The site on this SPP1 family predicted phage head-tail adaptor, from an unclassified Bosea, combines an exposed strand with neighbouring loops. A binder has to replace the water around their polar backbone groups while fitting among small, aromatic and charged side chains. Here the binder is a nanobody. Nothing has been measured at the bench: every structure and outcome is a computed prediction.

Target sequence: MLAAGTLFHTITIERETKTRTPSRGTVSAWTEIATTRAEVVKSSSADFTTGFGTAQQGTVIFRIRWREGLTTADRIVFNGRAHQIKEIAEIGRRVGLEIRAVALS

Starting nanobody: QVQLVESGGRLVQTGGSLRLSCAASGDTFSIELMGWFRQAPGKEREFVAAIDFRRRTTYYADSVAGRFTISRDNAKNTVALQMNSLKPEDTAIYYCAASVTADDLDDYDYWGQGTQVTVSS

A model of the two together, with the target as the first chain:
Amino acid sequence: MLAAGTLFHTITIERETKTRTPSRGTVSAWTEIATTRAEVVKSSSADFTTGFGTAQQGTVIFRIRWREGLTTADRIVFNGRAHQIKEIAEIGRRVGLEIRAVALS
Amino acid sequence: QVQLVESGGRLVQTGGSLRLSCAASGDTFSIELMGWFRQAPGKEREFVAAIDFRRRTTYYADSVAGRFTISRDNAKNTVALQMNSLKPEDTAIYYCAASVTADDLDDYDYWGQGTQVTVSS
């Protein structure tokens, strides 16, 4: 459910590739694939653990307008902190996405 | 003619978090790449993270991937390094660097003077 006026926050969605430097080191590269408005729901309860695992400390629910192509290999940067996407659920028929994510660290 | 000034280095506990900032001034419109390096006593300076403004891509050394996040601040002339889950091994002087090209993550035109980060046990 994407209520009007709830998308107050801005998030960046990033996609990883692995790459090598000229110094022969391997680095993780994360490319911005979208910047979008989001509703942010902090502090998990069992209610937005959709299943089969244990709710983790630091779980955040992001709700955004629908977009295709997002996977759990992507991540969300919010307030300068990366969040690993754990689950993506469609809201309505292409209305939005509800994304359960956990802050990295 | 670009000047880089780091800030935010301090003493923190193992497991703690710290945010470094690097402010660029001067002819900053030519900068395509900004990054962070670190040097611990007795060791060579090593790559930590970089942000390529043109390709909108961030890069992380494997040793910090998942714990550190580089981002551009609202002012566009400032980049930040958010450091989480800090370990004693992260203790070093952290240097900001900038380049007019994004072709080489190891070769930068401009360097700051560094900010000390110390992670205690």

Numbering is sequential along each chain, with no antibody scheme. Initially, binder residues 56 to 60, running from CDR2 into the framework, pair with the target strand from Ser28 to Glu32, while CDR3 meets the loop bearing target Thr21 and Ser23.

## Variant 1: positions 57 and 59

With Thr57Ile and Tyr59His in place, predicted binding is weaker than for the running best, the starting design. Binder Thr57 hydrogen-bonds to target Thr31, and binder Tyr59 rests against target Thr19, Val27 and Ala29. The swaps remove the threonine hydroxyl and shrink the ring, but the variant has no reliable pose to show which matters.

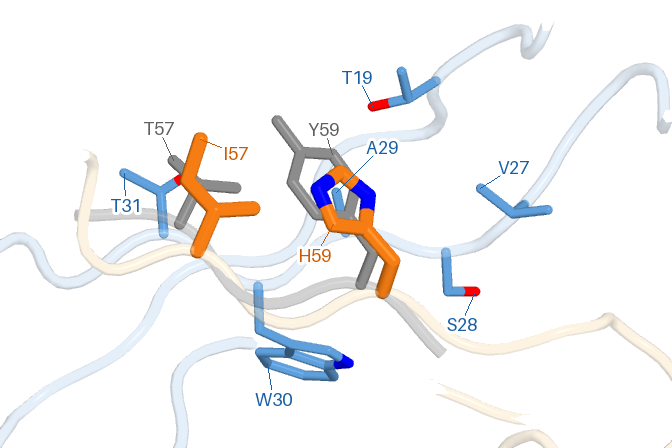
Thr57Ile and Tyr59His near target Thr19, Val27, Ala29 and Thr31, with old side chains gray, new ones orange and target residues blue. These views use one predicted model apiece and draw its polar contacts as dashes; the text goes by what most predictions agree on, which may be fewer bonds.

## Variant 2: positions 55 and 59

Modelled binding after Arg55Trp and Tyr59His is weaker. Binder Arg55 only grazes target Thr31, so the loss of the better-packed tyrosine is the likelier cause, though the new contacts are uncertain.

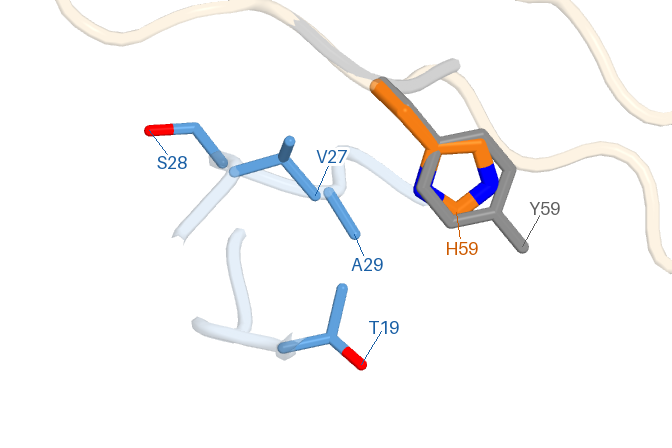
Tyr59His, overlaid on the earlier pose, beside target Thr19, Val27 and Ala29.

## Variant 3: positions 57 and 59

The nanobody with Thr57Gly and Tyr59Val is expected to bind less avidly than the running best. It cannot be placed with confidence. Glycine has no side chain to offer target Thr31, and valine is probably too short to cover the tyrosine's patch.

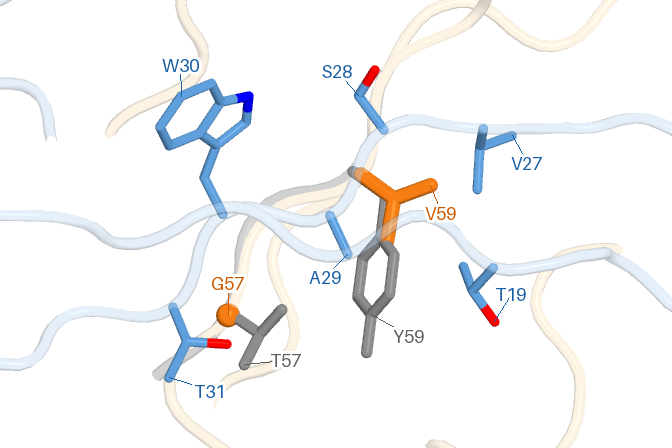
Thr57Gly and Tyr59Val, overlaid on the earlier pose, near target Thr19, Val27, Ala29 and Thr31.

## Variant 4: positions 59 and 105

The Tyr59Trp and Leu105Phe swaps compromise predicted affinity. Binder Leu105 originally lies against target Thr21. Both replacements are bulkier and may fit their patches poorly, but no dependable structure confirms that.

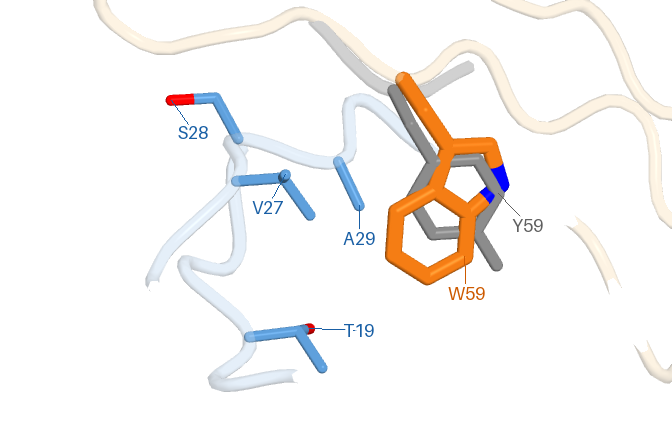
Tyr59Trp beside target Thr19, Val27 and Ala29.

## Variant 5: positions 55 and 59

For Arg55Asn with Tyr59Asn, the affinity prediction is a decline from the running best. The pose is unresolved, but a small amide seems a poor substitute for a ring against the methyl groups of target Thr19, Val27 and Ala29.

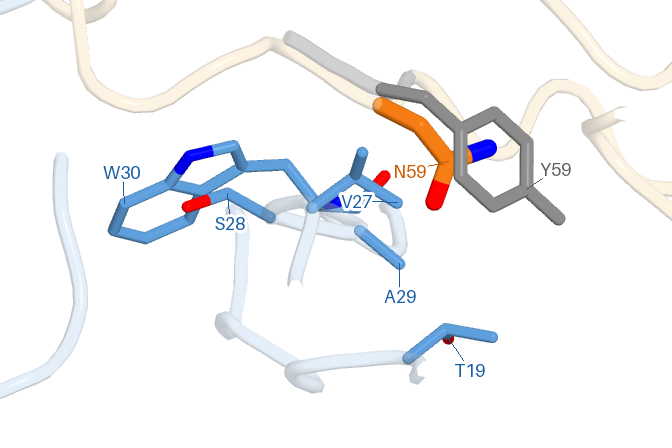
Tyr59Asn near target Thr19, Val27, Ala29 and Trp30.

## Variant 6: positions 56 and 104

Arg56Ala and Asp104Gly, placed in the running best, seem unfavorable to modelled binding. Binder Arg56 holds target Glu32 through a backbone hydrogen bond, packing and a salt bridge, whereas binder Asp104 just brushes target Pro22. Losing the long, positive side chain is a plausible cost, although the new geometry is unclear.

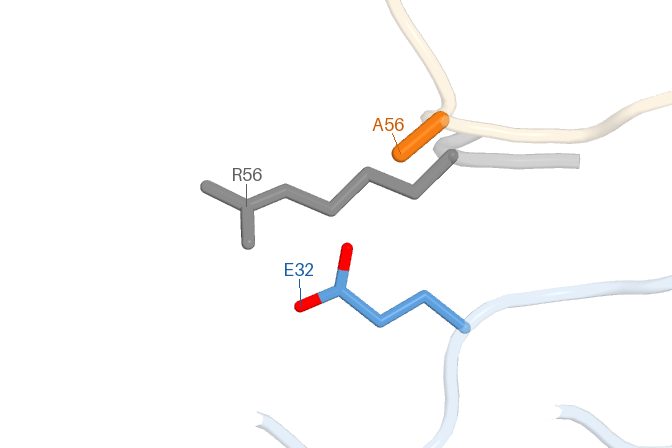
Arg56Ala opposite target Glu32.

## Variant 7: positions 59 and 105

With Tyr59His and Leu105Glu in place, computed binding is weaker than for the running best. No trustworthy pose emerges. Besides losing the tyrosine, this variant puts a charge where leucine meets target Thr21, and shielding that charge from water could be costly.

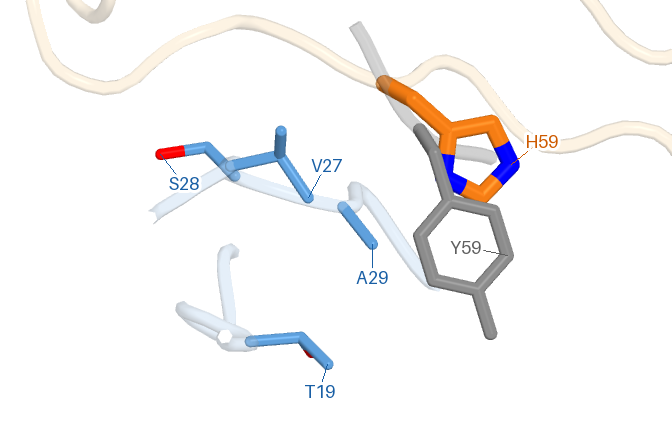
Tyr59His beside target Thr19, Val27 and Ala29.

## Variant 8: positions 58 and 106

Predicted binding after Thr58Leu and Asp106Leu is weaker. The binder's Thr58 side chain hydrogen-bonds to the backbone of target Trp30, and binder Asp106 bonds to target Ser23. Leucine side chains can do neither, which may explain the result, though the variant's placement is doubtful.

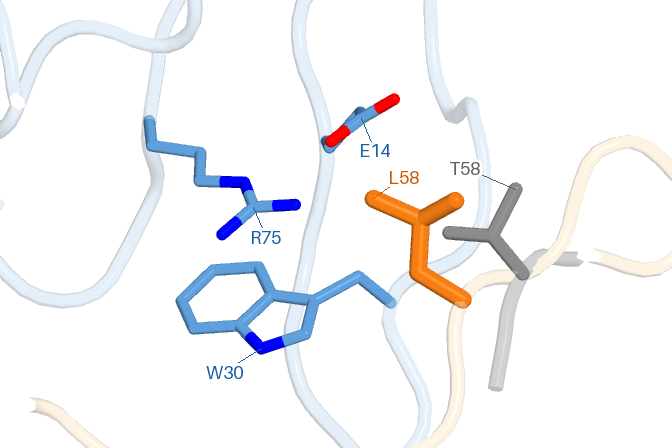
Thr58Leu near target Glu14, Trp30 and Arg75.

## Variant 9: positions 57 and 105

The nanobody with Thr57Ser and Leu105Tyr is expected to bind less avidly than the running best. Serine keeps a hydroxyl for target Thr31 but offers less packing surface, while tyrosine may be awkwardly large beside target Thr21. Neither idea can be checked without a credible pose.

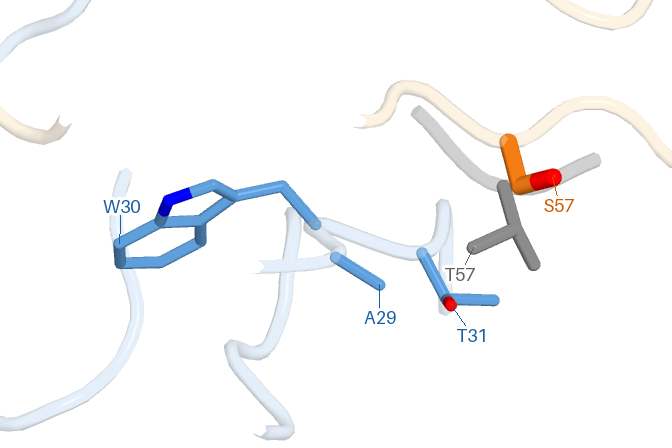
Thr57Ser beside target Ala29, Trp30 and Thr31.

## Variant 10: positions 57 and 105

The Thr57Ser and Leu105Lys swaps compromise computed affinity. The contacts are again undetermined. Either the missing methyl near target Thr31 or the new charge near target Thr21 could be responsible. The starting design remains the running best.

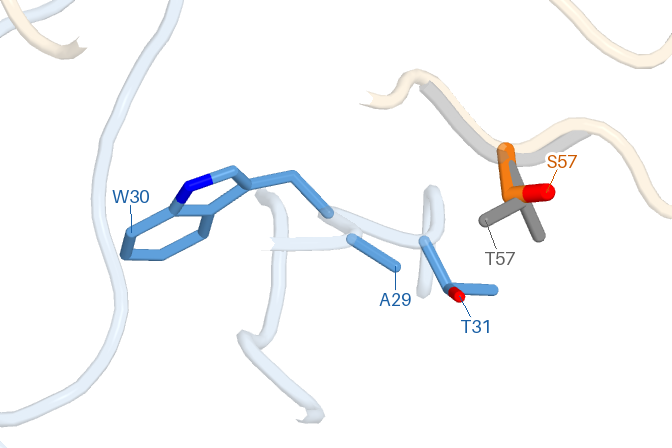
Thr57Ser alongside target Ala29, Trp30 and Thr31.

## Variant 11: positions 55 and 104

For Arg55Leu with Asp104Asn, the affinity prediction is an improvement over the running best. Both swaps remove a charge at the rim, where the old and new residues alike only skim target Thr31 and Pro22, respectively. Elsewhere, binder Tyr59 loses its packing with target Val27, and binder Asp106 loses a hydrogen bond to target Ser23. These contacts do not explain the gain. Both swaps are carried forward.

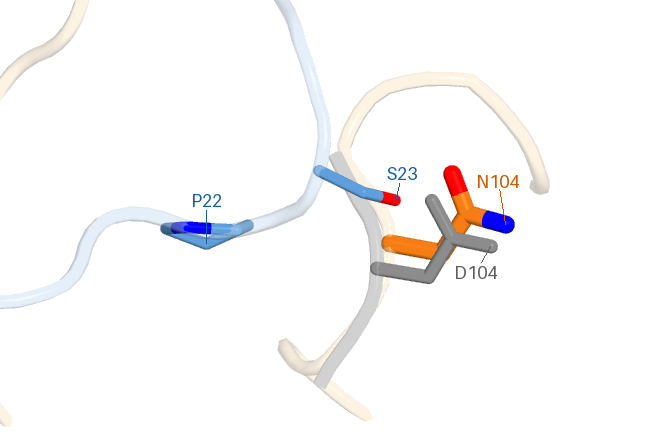
Asp104Asn near target Pro22 and Ser23.

## Variant 12: positions 56 and 58

Arg56Lys and Thr58Gly, placed in the running best, seem highly favorable to predicted binding. Binder Lys56 keeps the backbone bond and packing with target Glu32, but not the salt bridge. Binder Gly58 keeps the backbone pairing with target Trp30 while giving up threonine's side-chain bond.

In the framework, binder Asn84 now bonds to the backbone of target Gly80 and leans on target Arg81. Packing is lost between binder Thr57 and target Thr31, and between binder Thr69 and target Gly80. Perhaps removing a side chain lets the nanobody settle differently, but the effects of the two swaps cannot be separated. Both are kept.

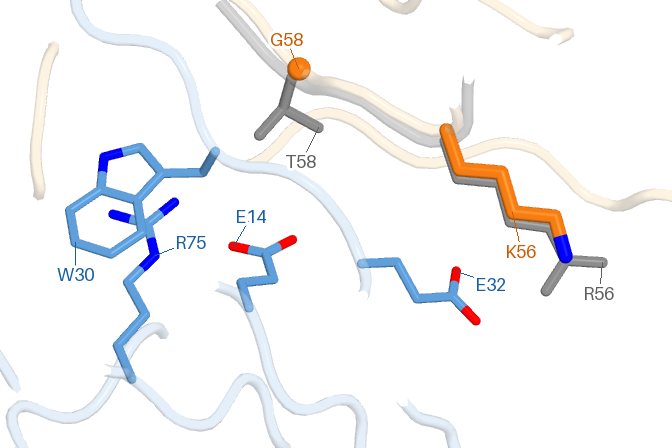
Arg56Lys and Thr58Gly near target Glu14, Trp30, Glu32 and Arg75.

## Variant 13: positions 57 and 108

With Thr57Ile and Tyr108Met in place, modelled binding is weaker than for the running best. Binder residue 57 trades its hydrogen bond to target Thr31 for packing against target Ala29 and Thr31, and binder Asn84 loses its bond to target Gly80. Neither residue at binder position 108 makes a lasting target contact, so any effect there is probably indirect. The pair is dropped.

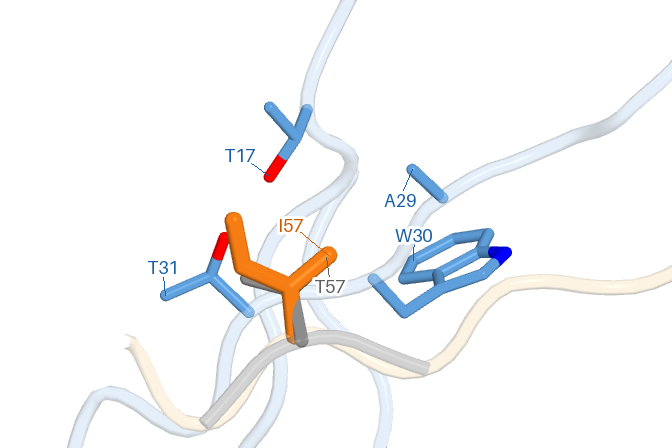
Thr57Ile near target Thr17, Ala29 and Thr31.

## Variant 14: positions 55 and 105

Computed binding after Leu55Phe and Leu105Thr is weaker. Binder position 55 stays at the fringe of target Thr31. Binder Leu105, which in the running best sits against target Pro22, gives way to a threonine that hydrogen-bonds to target Ser23. That bond may not repay the lost nonpolar contact. Neither swap is kept.

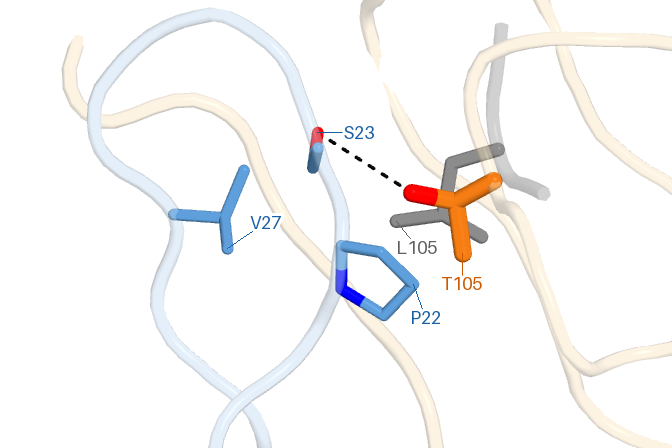
Leu105Thr beside target Pro22, Ser23 and Val27.

## Variant 15: positions 56 and 105

The nanobody with Lys56Val and Leu105Ser is expected to bind far less avidly than the running best. Shortening both side chains probably sacrifices packing against target Glu32 and Pro22 at once, although no convincing pose is available to show it. The running best stands.

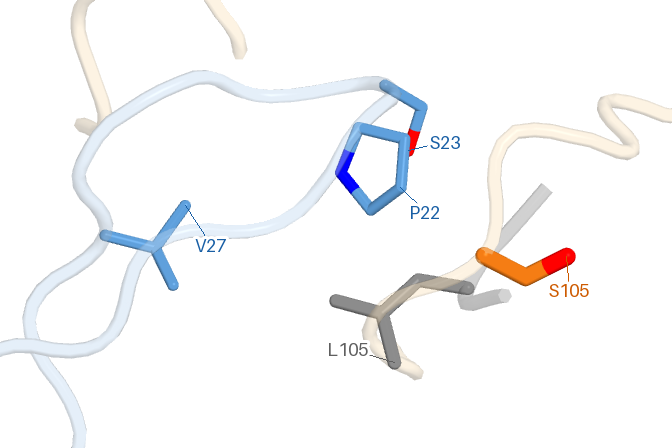
Leu105Ser beside target Pro22, Ser23 and Val27.

## Variant 16: positions 58 and 106

The Gly58Leu and Asp106Ala swaps severely compromise predicted affinity. Binder Leu58 retains the backbone pairing and adds packing against target Glu14 and Trp30, but alanine loses the salt bridge that binder Asp106 now makes with target Arg24. Binder Lys56 also stops packing against target Glu32, and binder Thr69 loses its bond to target Gly80. The lost charge pair, a shift forced by leucine, or both may outweigh the added contact. Both swaps are discarded.

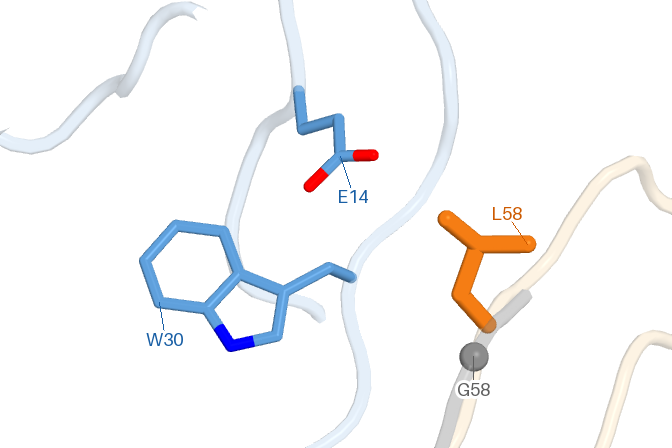
Gly58Leu beside target Glu14 and Trp30.

## Variant 17: positions 55 and 57

For Leu55Arg with Thr57Ile, the affinity prediction is an improvement over the running best. The restored arginine still hardly reaches target Thr31. Isoleucine gives up the hydrogen bond to that residue and nestles against target Thr17 and Thr31, whose methyl groups suit a nonpolar partner. Because Thr57Ile also appears in the poorer variants 1 and 13, the outcome seems to depend on the accompanying residues. Both swaps are carried forward.

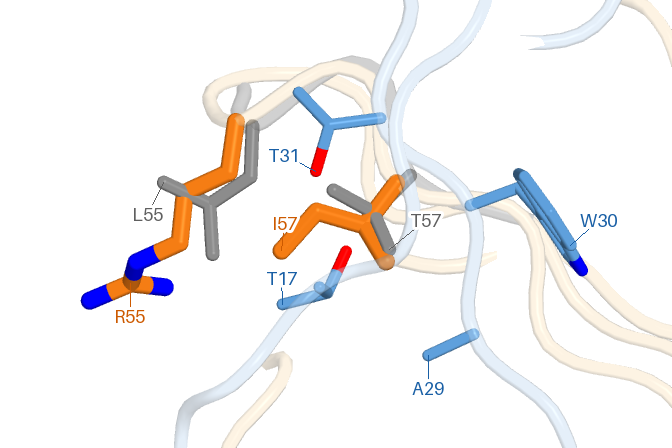
Thr57Ile and Leu55Arg with target Thr17, Ala29, Trp30 and Thr31.

## Variant 18: positions 56 and 58

Lys56Leu and Gly58Asp, placed in the running best, seem strongly unfavorable to modelled binding. They remove a positive charge beside target Glu32 and add a negative one near target Trp30 and Glu14. Repulsion or crowding could disturb the strand pairing, but the pose is too uncertain to tell. Neither is kept.

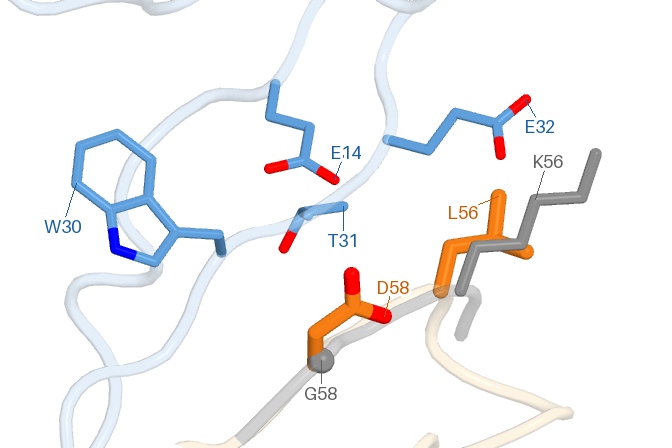
Gly58Asp and Lys56Leu, overlaid on the earlier pose, near target Glu14, Trp30 and Glu32.

## What the target wants

The best design overall is variant 17, which differs from the start by Arg56Lys, Thr57Ile, Thr58Gly and Asp104Asn. Its predicted binding is far better than the start's, and its interface is modelled with confidence.

Final sequence: QVQLVESGGRLVQTGGSLRLSCAASGDTFSIELMGWFRQAPGKEREFVAAIDFRRKIGYYADSVAGRFTISRDNAKNTVALQMNSLKPEDTAIYYCAASVTADNLDDYDYWGQGTQVTVSS

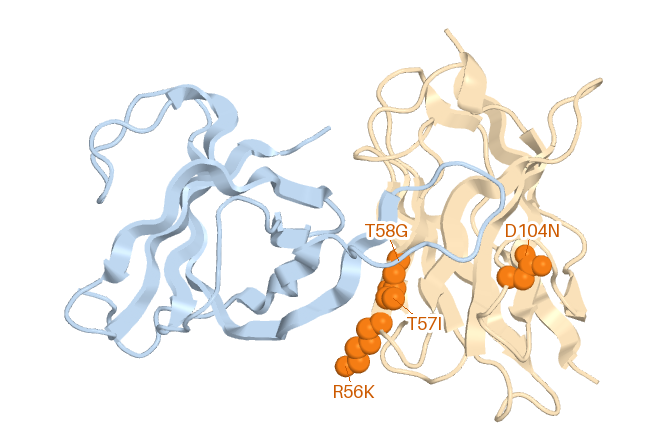
The final complex, with the target pale blue, the binder pale orange and side chains that differ from the start as orange spheres.

The predictions favor an interface built on backbone pairing, with binder residues 56, 58 and 60 bonded to target Glu32, Trp30 and Ser28. Along that binder strand they prefer a long, positive side chain at 56, glycine at 58 and tyrosine at 59, which finally lies against target Thr21, Pro22 and Ala29. Isoleucine does well at binder position 57 in this setting, with arginine at 55.

In CDR3, they favor binder Leu105 against target Pro22 and Ser23, and the acidic binder Asp106 paired with target Arg24. The framework extends the footprint: binder Phe47, Tyr60 and Asp62 meet target Val27, Trp30 and Thr26, respectively. Binder Thr69, Gln82 and Asn84 gather around target Gly80, and binder Gly66 and Arg67 reach target Ser105.

On the binder, the predictions argue against aliphatic residues at 56, leucine or aspartate at 58, and replacing Tyr59, Leu105 or Asp106. Since every variant carries two swaps, these preferences rest on combinations, and none is established for a single residue alone.